Mutating a minibinder against the molybdopterin synthase catalytic subunit

The target was the catalytic subunit of a bacterial molybdopterin synthase, an enzyme of molybdenum cofactor biosynthesis. Its site combined helix, strand and loop, with aromatic and other nonpolar side chains lying among charged ones.

Target sequence: MIKTKIQSEIFNIVDEMKEISGSKANGATVSFIGSVRDLKSENLKTLEIEHFPKMAEKVLNKTAQYAYKNWGLSQCIIIHRYGKLNVNDPIVLIITSSPHRKEAFKANEYIIDFLKTNAPFWKKENTEKRSYWVNQKD

Starting binder, 94 residues: QKERIERILEKLERLAEKAESGGEERVANLIRMFIKVARNALKDDDSDDDEEDEEDIIDLVDDMLEDLIDAVKNDSPPILRELKQIRKFLKSLQ

Predicted starting complex, target first:
């Protein structure tokens, strides 16, 4: 089972885990949550995320399909948010399930590393002093 | 067909340079992000020589151009005009 979703709303990890727990083949499940963190030097107030909707949908789906096949996953879930987020808000959820833990961990790490460099999301940081758009290349 | 898409990407690279020297860094960065995503999509299709895959690539790049046009439509009228011309050229390959 592969699920990819791009949404402004917060995701419910408990509900997503219930979809995973329905599989008898899952020996291991790994989840990663990326969140908005404070910028100590500038006191970040909000983070605004924009994206290319059609491009992002294809990148997430293709990444999930590749990881699913390459590590023999039983389930792969990728949910990425957009819009205006506060400090500590979750941004991205990645859940990978497989018969054994090694593949679940490797697939999860691959997905987040790939999205960090290739997903078409960009960020505007709003601090007490100013606002500016951050390049997502890095 | 991949060579024609690469020609479009070269046009977009020049457009990103034009946007950057004109002080439109956000627009330049968005165009470069498009180019990166499009090239990655082309690499993944190299393992399959089906002609249907080439038609799918043109449709994919057209969808991505729509996203890019929407993202910059309020930023730069000259850049937007050039993007629309590039999209029109892509559609003429169909």
């Amino acid at each position: 089972m592969i699920k990819t979703k791009i949404q402004s709303e917060i995701f419910n990890i408990v509900d997503e885990m219930k979809e995973i727990s329905g599989s008898k083949a899952n020996g291991a499940t790994v989840s990663f949550i990326g969140s908005v963190r404070d910028l100590k030097s500038e006191n970040l107030k909000t983070l605004e995320i924009e994206h290319f909707p059609k491009m992002a949908e294809k990148v997430l789906n293709k990444t999930a399909q590749y990881a699913y096949k390459n590590w023999g996953l039983s389930q792969c879930i990728i949910i990425h948010r957009y819009g205006k987020l506060n400090v500590n808000d979750p941004i991205v959820l990645i859940i990978t399930s497989s018969p054994h833990r090694k593949e679940a961990f490797k697939a999860n790490e691959y997905i987040i590393d790939f999205l960090k460099t290739n997903a078409p999301f960009w960020k505007k940081e709003n601090t007490e002093k100013r606002s500016y758009w951050v390049n997502q290349k890095d | 067909q991949k060579e024609r898409i690469e020609r479009i990407l070269e046009k977009l690279e020049r457009l990103a340079e034009k946007a950057e020297s004109g002080g439109e860094e956000r627009v330049a960065n968005l165009i470069r992000m498009f180019i990166k995503v499009a090239r990655n999509a082309l690499k993944d299709d190299d393992s399959d020589d089906d002609e249907e895959d080439e038609e799918d690539i043109i449709d994919l790049v057209d969808d991505m151009l729509e996203d890019l046009i929407d993202a910059v439509k309020n930023d730069s009228p000259p850049i937007l005009r050039e993007l629309k011309q590039i999209r029109k050229f892509l559609k003429s390959l169909q």

The binder met the site with its second and third helices. Helix 2 ran across target Trp133, Trp122, Phe52 and Asn118, while helix 3 lay along the target stretch from Phe52 to Lys58. All structures and binding changes here were computed, not measured. Each variant was made from the working design, the best so far, and compared with it.

The first variant combined Arg26→Glu, Asn40→Gln and Asp63→Glu. Arg26 had formed a salt bridge with target Glu50 and rested on Trp133, Asn40 had hydrogen-bonded to target Asn118, and Asp63 had paired with target Lys54 and Lys58. The variant ranked far lower for predicted binding and could not be placed reliably. An acid facing target Glu50 was a plausible cause, though the mutations were not separated.

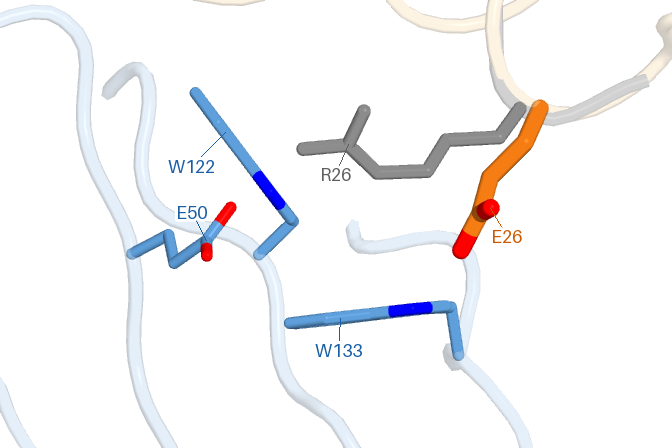
Arg26→Glu laid onto the earlier pose near target Glu50, Trp122 and Trp133, with the old side chain gray, the new one orange and target residues blue. Each close-up shows one of several predicted models, with close polar atoms joined by dashes; the text follows the consensus of the predictions, so the two can differ.

Next came Arg26→Val, Phe34→Val and Val37→Trp. Arg26 had held target Glu50 and Trp133, and the other two had touched target Met55. Predicted binding was worse than the working design's. Val26 kept Trp133 but lost the salt bridge, Val34 moved to target Phe52, and Trp37 spread over target Met55, Asn118, Ala119 and Pro120, with a hydrogen bond to the Asn118 backbone. Those gains apparently did not offset the losses, which included some helix 3 packing.

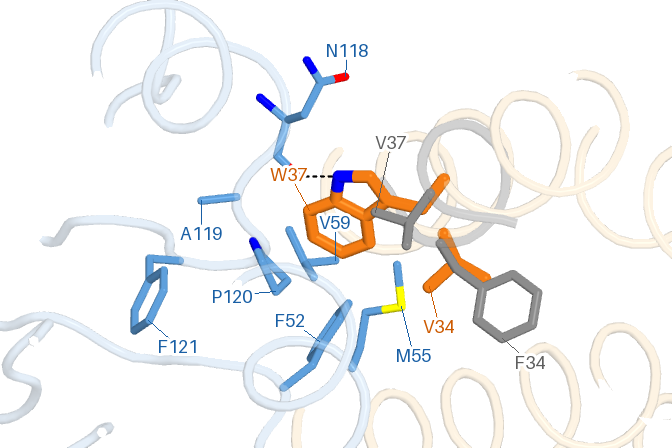
Val37→Trp and Phe34→Val among target Phe52, Met55, Asn118 and Pro120.

Arg26→Tyr, Lys36→Trp and Leu60→Lys followed. Besides Arg26's link to target Glu50, these sites had supplied a hydrogen bond from Lys36 to the target Thr117 backbone and packing of Leu60 on target Lys58. According to the prediction, the variant bound far worse, with no dependable pose. The loss of the ion pair and a new positive charge near target Lys58 may both have contributed.

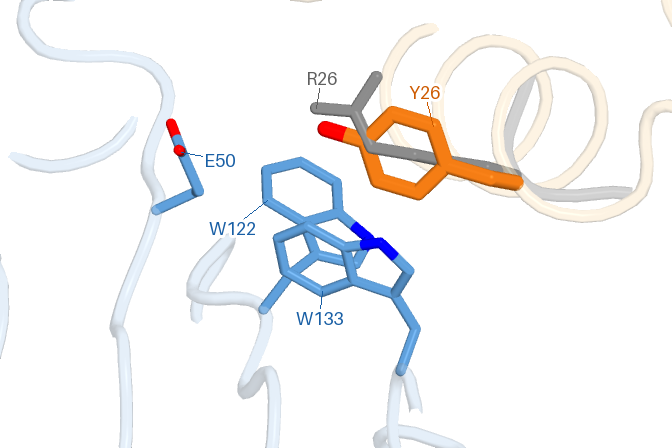
Arg26→Tyr near target Glu50, Trp122 and Trp133.

Ala71→Leu enlarged a helix 3 residue that lay against target Phe52. As a result, predicted affinity decreased. Leu71 still touched Phe52, but binder Asp67 lost its hydrogen bond to the target Met55 backbone, binder Phe34 left Met55, and binder Leu60 moved from Lys58 to Met55. The extra bulk probably disturbed the seating of the helix.

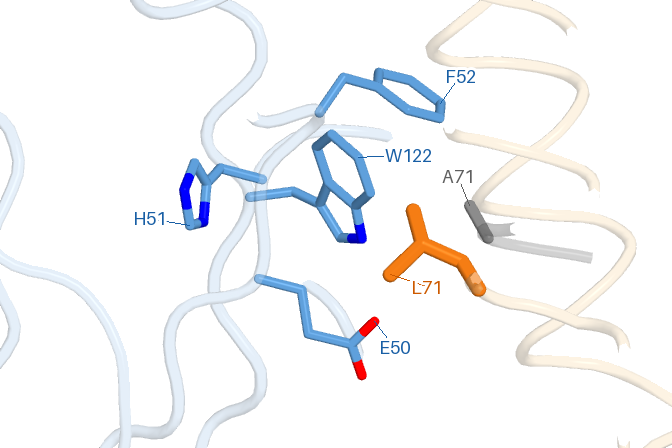
Ala71→Leu beside target His51, Phe52 and Trp122.

Another variant carried Asn29→Val, Leu60→Met and Asp63→Ile. Asn29 had only grazed target Asn135, Leu60 had leaned on target Lys58, and Asp63 had formed salt bridges with target Lys54 and Lys58. In the computed comparison, the set outperformed the working design and replaced it. The pose shifted, putting Val29 on target Trp133, Met60 on target Met55, and Ile63 against Lys54, Met55 and Lys58. Binder Phe34 and Met64 now reached target Phe52, which binder Met33 left. Lysine has a long hydrocarbon stem, and covering such nonpolar surface may have been worth more than exposed ion pairs, though no single mutation could be credited.

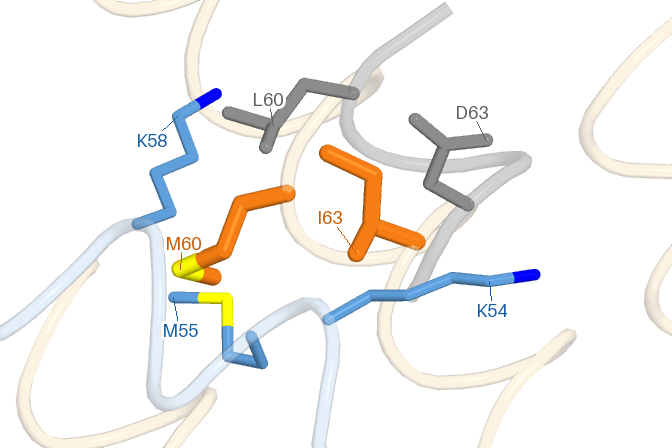
Asp63→Ile and Leu60→Met facing target Lys54, Met55 and Lys58.

Met33→Ile, Asp44→Asn and Met60→Val were then tried together. Met33 had rested on target Trp122 and Met60 on target Met55, while Asp44 now only brushed target Phe114 and Asn118. With these in place, the binder was expected to bind about as before, so they were not kept. Each new residue retained its predecessor's partners, suggesting that branched side chains could serve at 33 and 60, despite some lost packing elsewhere on helix 3.

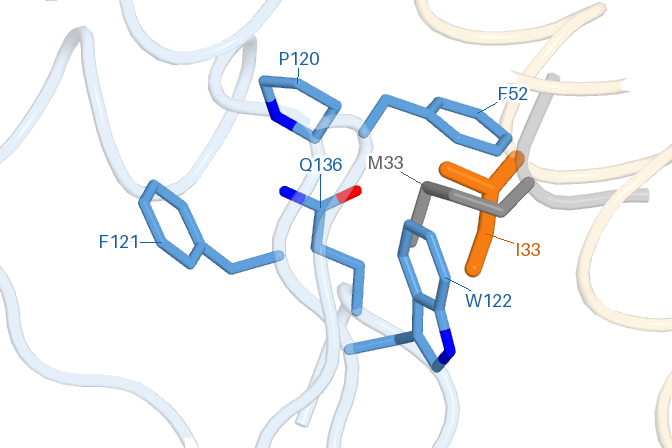
Met33→Ile near target Phe52, Pro120 and Trp122.

Arg26→Glu was next made alone, reversing the charge of the residue that paired with target Glu50 and lay on Trp133. Against the working design, it ranked lower for predicted binding. Glu26 found a salt bridge with target Lys124 but gave up both former partners, and binder Leu30 came off target Phe52. A substitute ion pair seemingly could not match arginine's combination of charge pairing and aromatic contact.

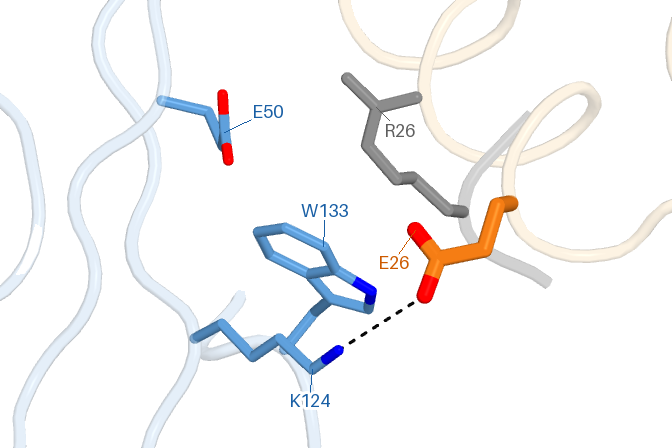
Arg26→Glu with target Glu50, Lys124 and Trp133.

Glu13→Lys reversed a charge on helix 1, at a residue with no lasting target contact. Predicted binding was on par with the working design, which was retained. Lys13 made no lasting contact either, presumably lying too far away to matter.

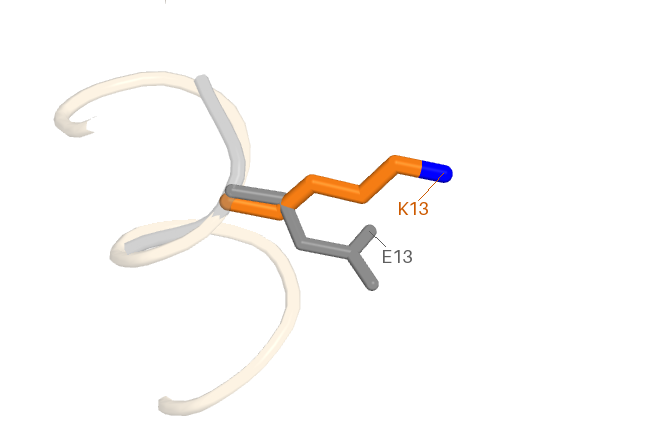
Glu13→Lys, with no target residue near enough to be drawn.

The next set was Val29→Ala, Leu30→Tyr and Asp67→Thr. Val29 had touched target Trp133, and Leu30 target Phe52 and Trp122. Asp67 had lain against target Phe52, Pro53 and Lys54 and hydrogen-bonded to the backbone of Lys54 and Met55. The model had this variant binding far worse, and its placement was uncertain. A carboxylate is well suited to accepting hydrogen bonds from backbone amides at the start of a helix, which threonine would do less well. Crowding by Tyr30 or lost packing at 29 could also have been responsible.

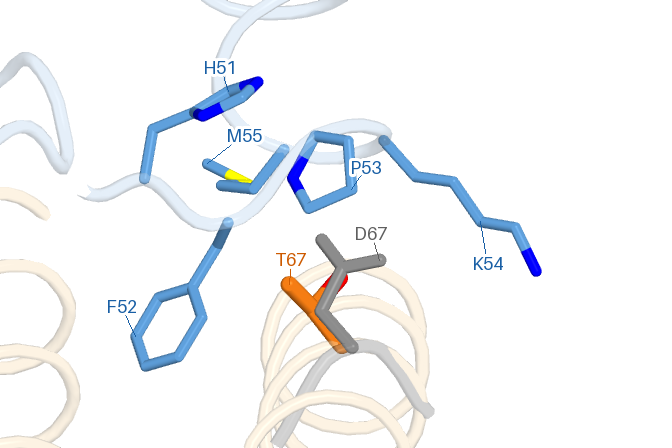
Asp67→Thr laid onto the earlier pose beside target Phe52, Pro53, Lys54 and Met55.

Glu25→His, Arg26→Glu and Met33→Ser altered helix 2, where Glu25 and Arg26 had touched target Trp133, Arg26 had paired with target Glu50, and Met33 had covered target Trp122. Computed affinity fell sharply, and no trustworthy pose emerged. The drop exceeded that for Arg26→Glu alone, so the other mutations probably added to it, perhaps because a small polar serine left Trp122 uncovered.

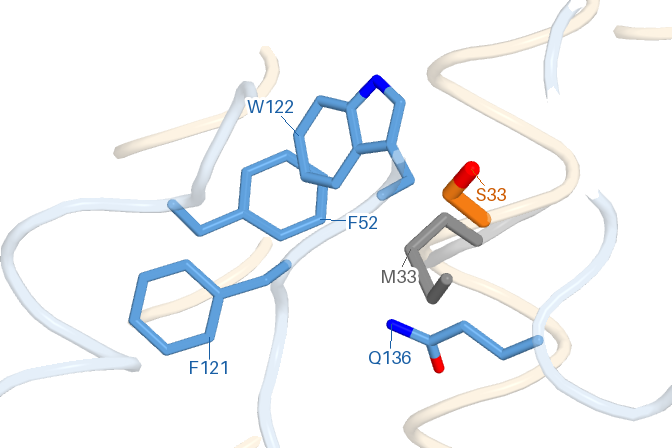
Met33→Ser near target Phe52, Trp122 and Gln136.

Asp44→Asn on its own removed a charge that had only skimmed target Phe114 and Asn118. Its predicted standing roughly matched the working design, and it was set aside. Asn44 gained a hydrogen bond to target Asn118, but at the rim such a bond probably just replaced one to water.

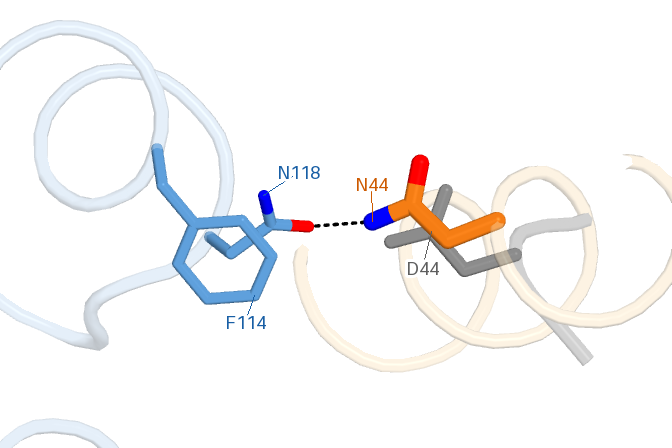
Asp44→Asn beside target Phe114 and Asn118.

Arg26→Lys, Asn40→Ser and Leu68→Val each shortened a side chain. Arg26 had engaged target Glu50 and Trp133, Asn40 the target Thr117 backbone, and Leu68 target Phe52. Once these were introduced, the modelled complex was much weaker. Val68 still reached Phe52, but Lys26 and Ser40 made no consistent contact. Positive charge alone appeared insufficient at 26, since lysine lacks arginine's flat, hydrogen-bonding end, although the other mutations may have shared in the loss.

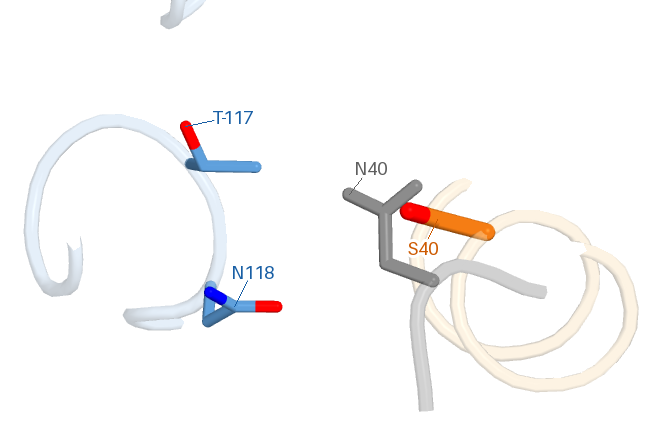
Asn40→Ser near target Thr117 and Asn118.

Val37→Leu lengthened a helix 2 residue that had been resting on target Pro120. The variant ranked higher for predicted binding and became the working design. Leu37 kept Pro120 and also reached target Phe52 and Asn118, while binder Asp70 gained a salt bridge with target Lys54. A moderately larger aliphatic side chain probably filled space that valine had left open.

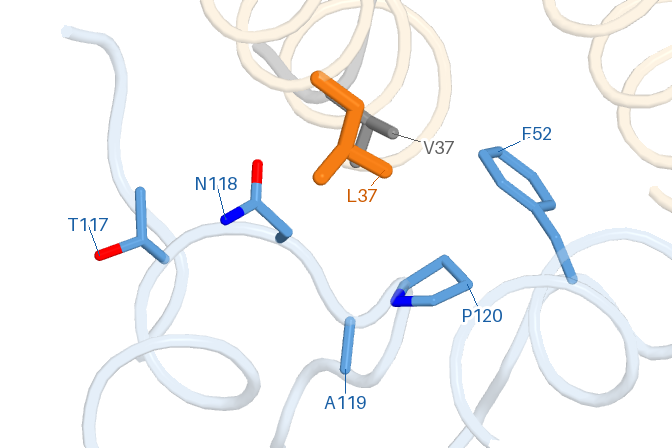
Val37→Leu among target Phe52, Asn118 and Pro120.

Met33→Val, Phe34→Ile and Ala71→Leu came next. Met33 had lain on target Trp122 and Phe34 on target Phe52, while Ala71 no longer had a regular partner. Modelled binding was worse than the working design's. The binder took a different pose, with Val33 only grazing target Val59 and Asn118, Ile34 on target Met55, and Leu71 on Phe52. Leu71 had already been unfavorable alone, and together with the loss of the ring at 34 it may have displaced the helices.

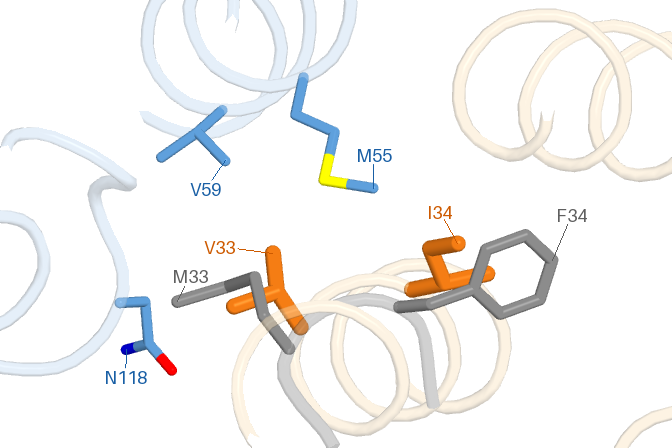
Met33→Val and Phe34→Ile near target Met55, Val59 and Asn118, with the old binder laid onto the new pose.

A further variant combined Glu25→Gly, Arg26→Lys and Leu37→His. The first two residues had contacted target Trp133, Arg26 also Glu50, and Leu37 had spanned target Phe52, Asn118 and Pro120. The prediction was for worse binding. Gly25 and Lys26 lost hold of the target, and His37 kept only Pro120. Binder Met33 regained target Phe52, but that apparently did not compensate for thinner contact at both ends of this stretch.

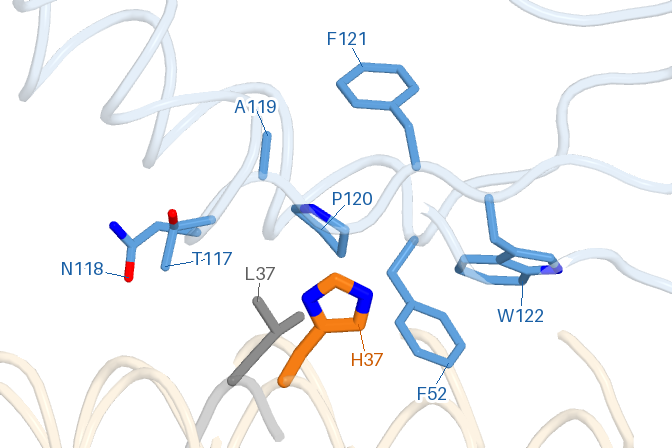
Leu37→His near target Phe52, Asn118 and Pro120.

Leu30→Met, Arg32→Asn and Met33→Val were made together. Leu30 and Met33 had both touched target Trp122, and Arg32 had no stable partner. Predicted affinity increased, and this variant became the working design. Met30 reached both Phe52 and Trp122, Asn32 met target Lys137, and Val33 kept Trp122 while adding target Gln136. A longer side chain at 30 may have complemented a shorter one at 33, and removing arginine may have eased the approach to Lys137. With Val33 also present in an earlier, weaker variant, the gain could be assigned only to the set.

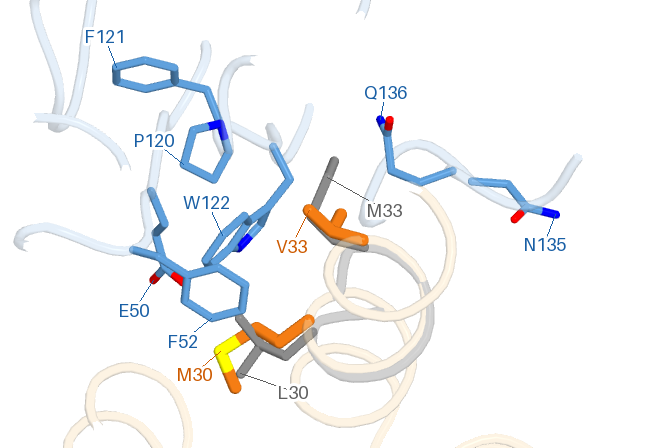
Met33→Val and Leu30→Met among target Phe52, Trp122 and Gln136.

Glu66→Arg replaced a residue that had packed and formed a salt bridge with target Lys54. The computed comparison put it about level with the working design, which stayed. Arg66 made no persistent contact, but binder Asp67 picked up a salt bridge with Lys54, possibly making up the difference.

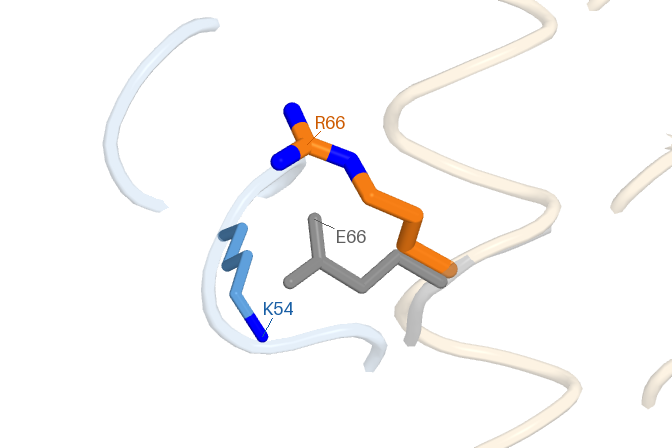
Glu66→Arg beside target Lys54.

Asn40→Arg extended a residue that by then only brushed target Thr117 and Asn118. With it, the binder was expected to bind much as before, and the mutation was not carried forward. Arg40 hydrogen-bonded to the Thr117 backbone, but this bond at the edge of the site seemed to add little.

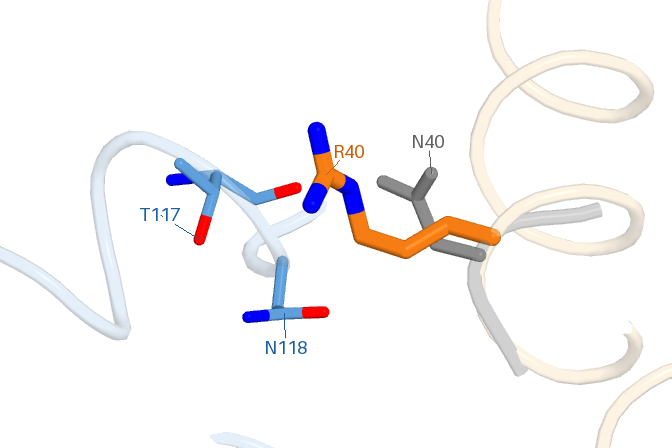
Asn40→Arg near target Thr117 and Asn118.

The best design overall carried Asn29→Val, Leu30→Met, Arg32→Asn, Met33→Val, Val37→Leu, Leu60→Met and Asp63→Ile. It ranked far above the start for predicted binding, and its interface was modelled with confidence.

Final binder: QKERIERILEKLERLAEKAESGGEERVAVMINVFIKLARNALKDDDSDDDEEDEEDIIDMVDIMLEDLIDAVKNDSPPILRELKQIRKFLKSLQ

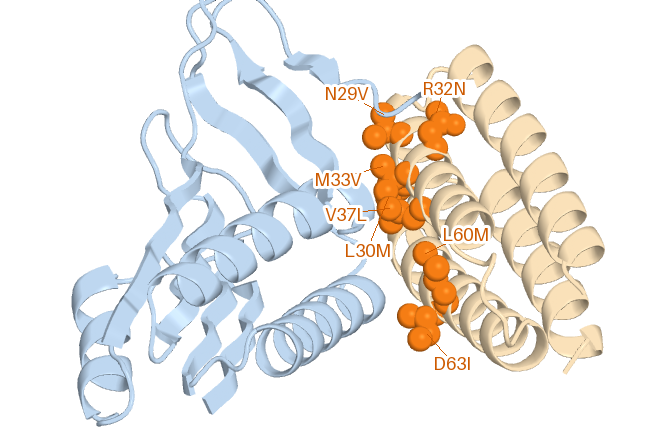
The whole final complex, with the target pale blue, the binder pale orange and the side chains that differ from the start as orange spheres.

The predictions favored broad nonpolar coverage of this target, flanked by well-placed polar residues. On binder helix 2, that meant arginine at 26 for target Glu50 and Trp133, aliphatic side chains at 29, 30 and 33 over target Trp133, Trp122 and Phe52, and leucine at 37 against target Asn118 and Pro120. On helix 3, they favored nonpolar residues at 60 and 63 over target Met55 and the neighboring lysine stems. Binder Phe34, Met64 and Leu68 surrounded target Phe52, and Asp67 held the target backbone at Lys54 and Met55, although none of these was tested alone. The predictions disfavored replacing Arg26, even with lysine, and enlarging Ala71 to leucine. Tryptophan or histidine at 37, serine at 33 and threonine at 67 were suspect, but appeared only in combinations. The single polar mutations at 13, 40, 44 and 66 made little predicted difference, even when they added a hydrogen bond.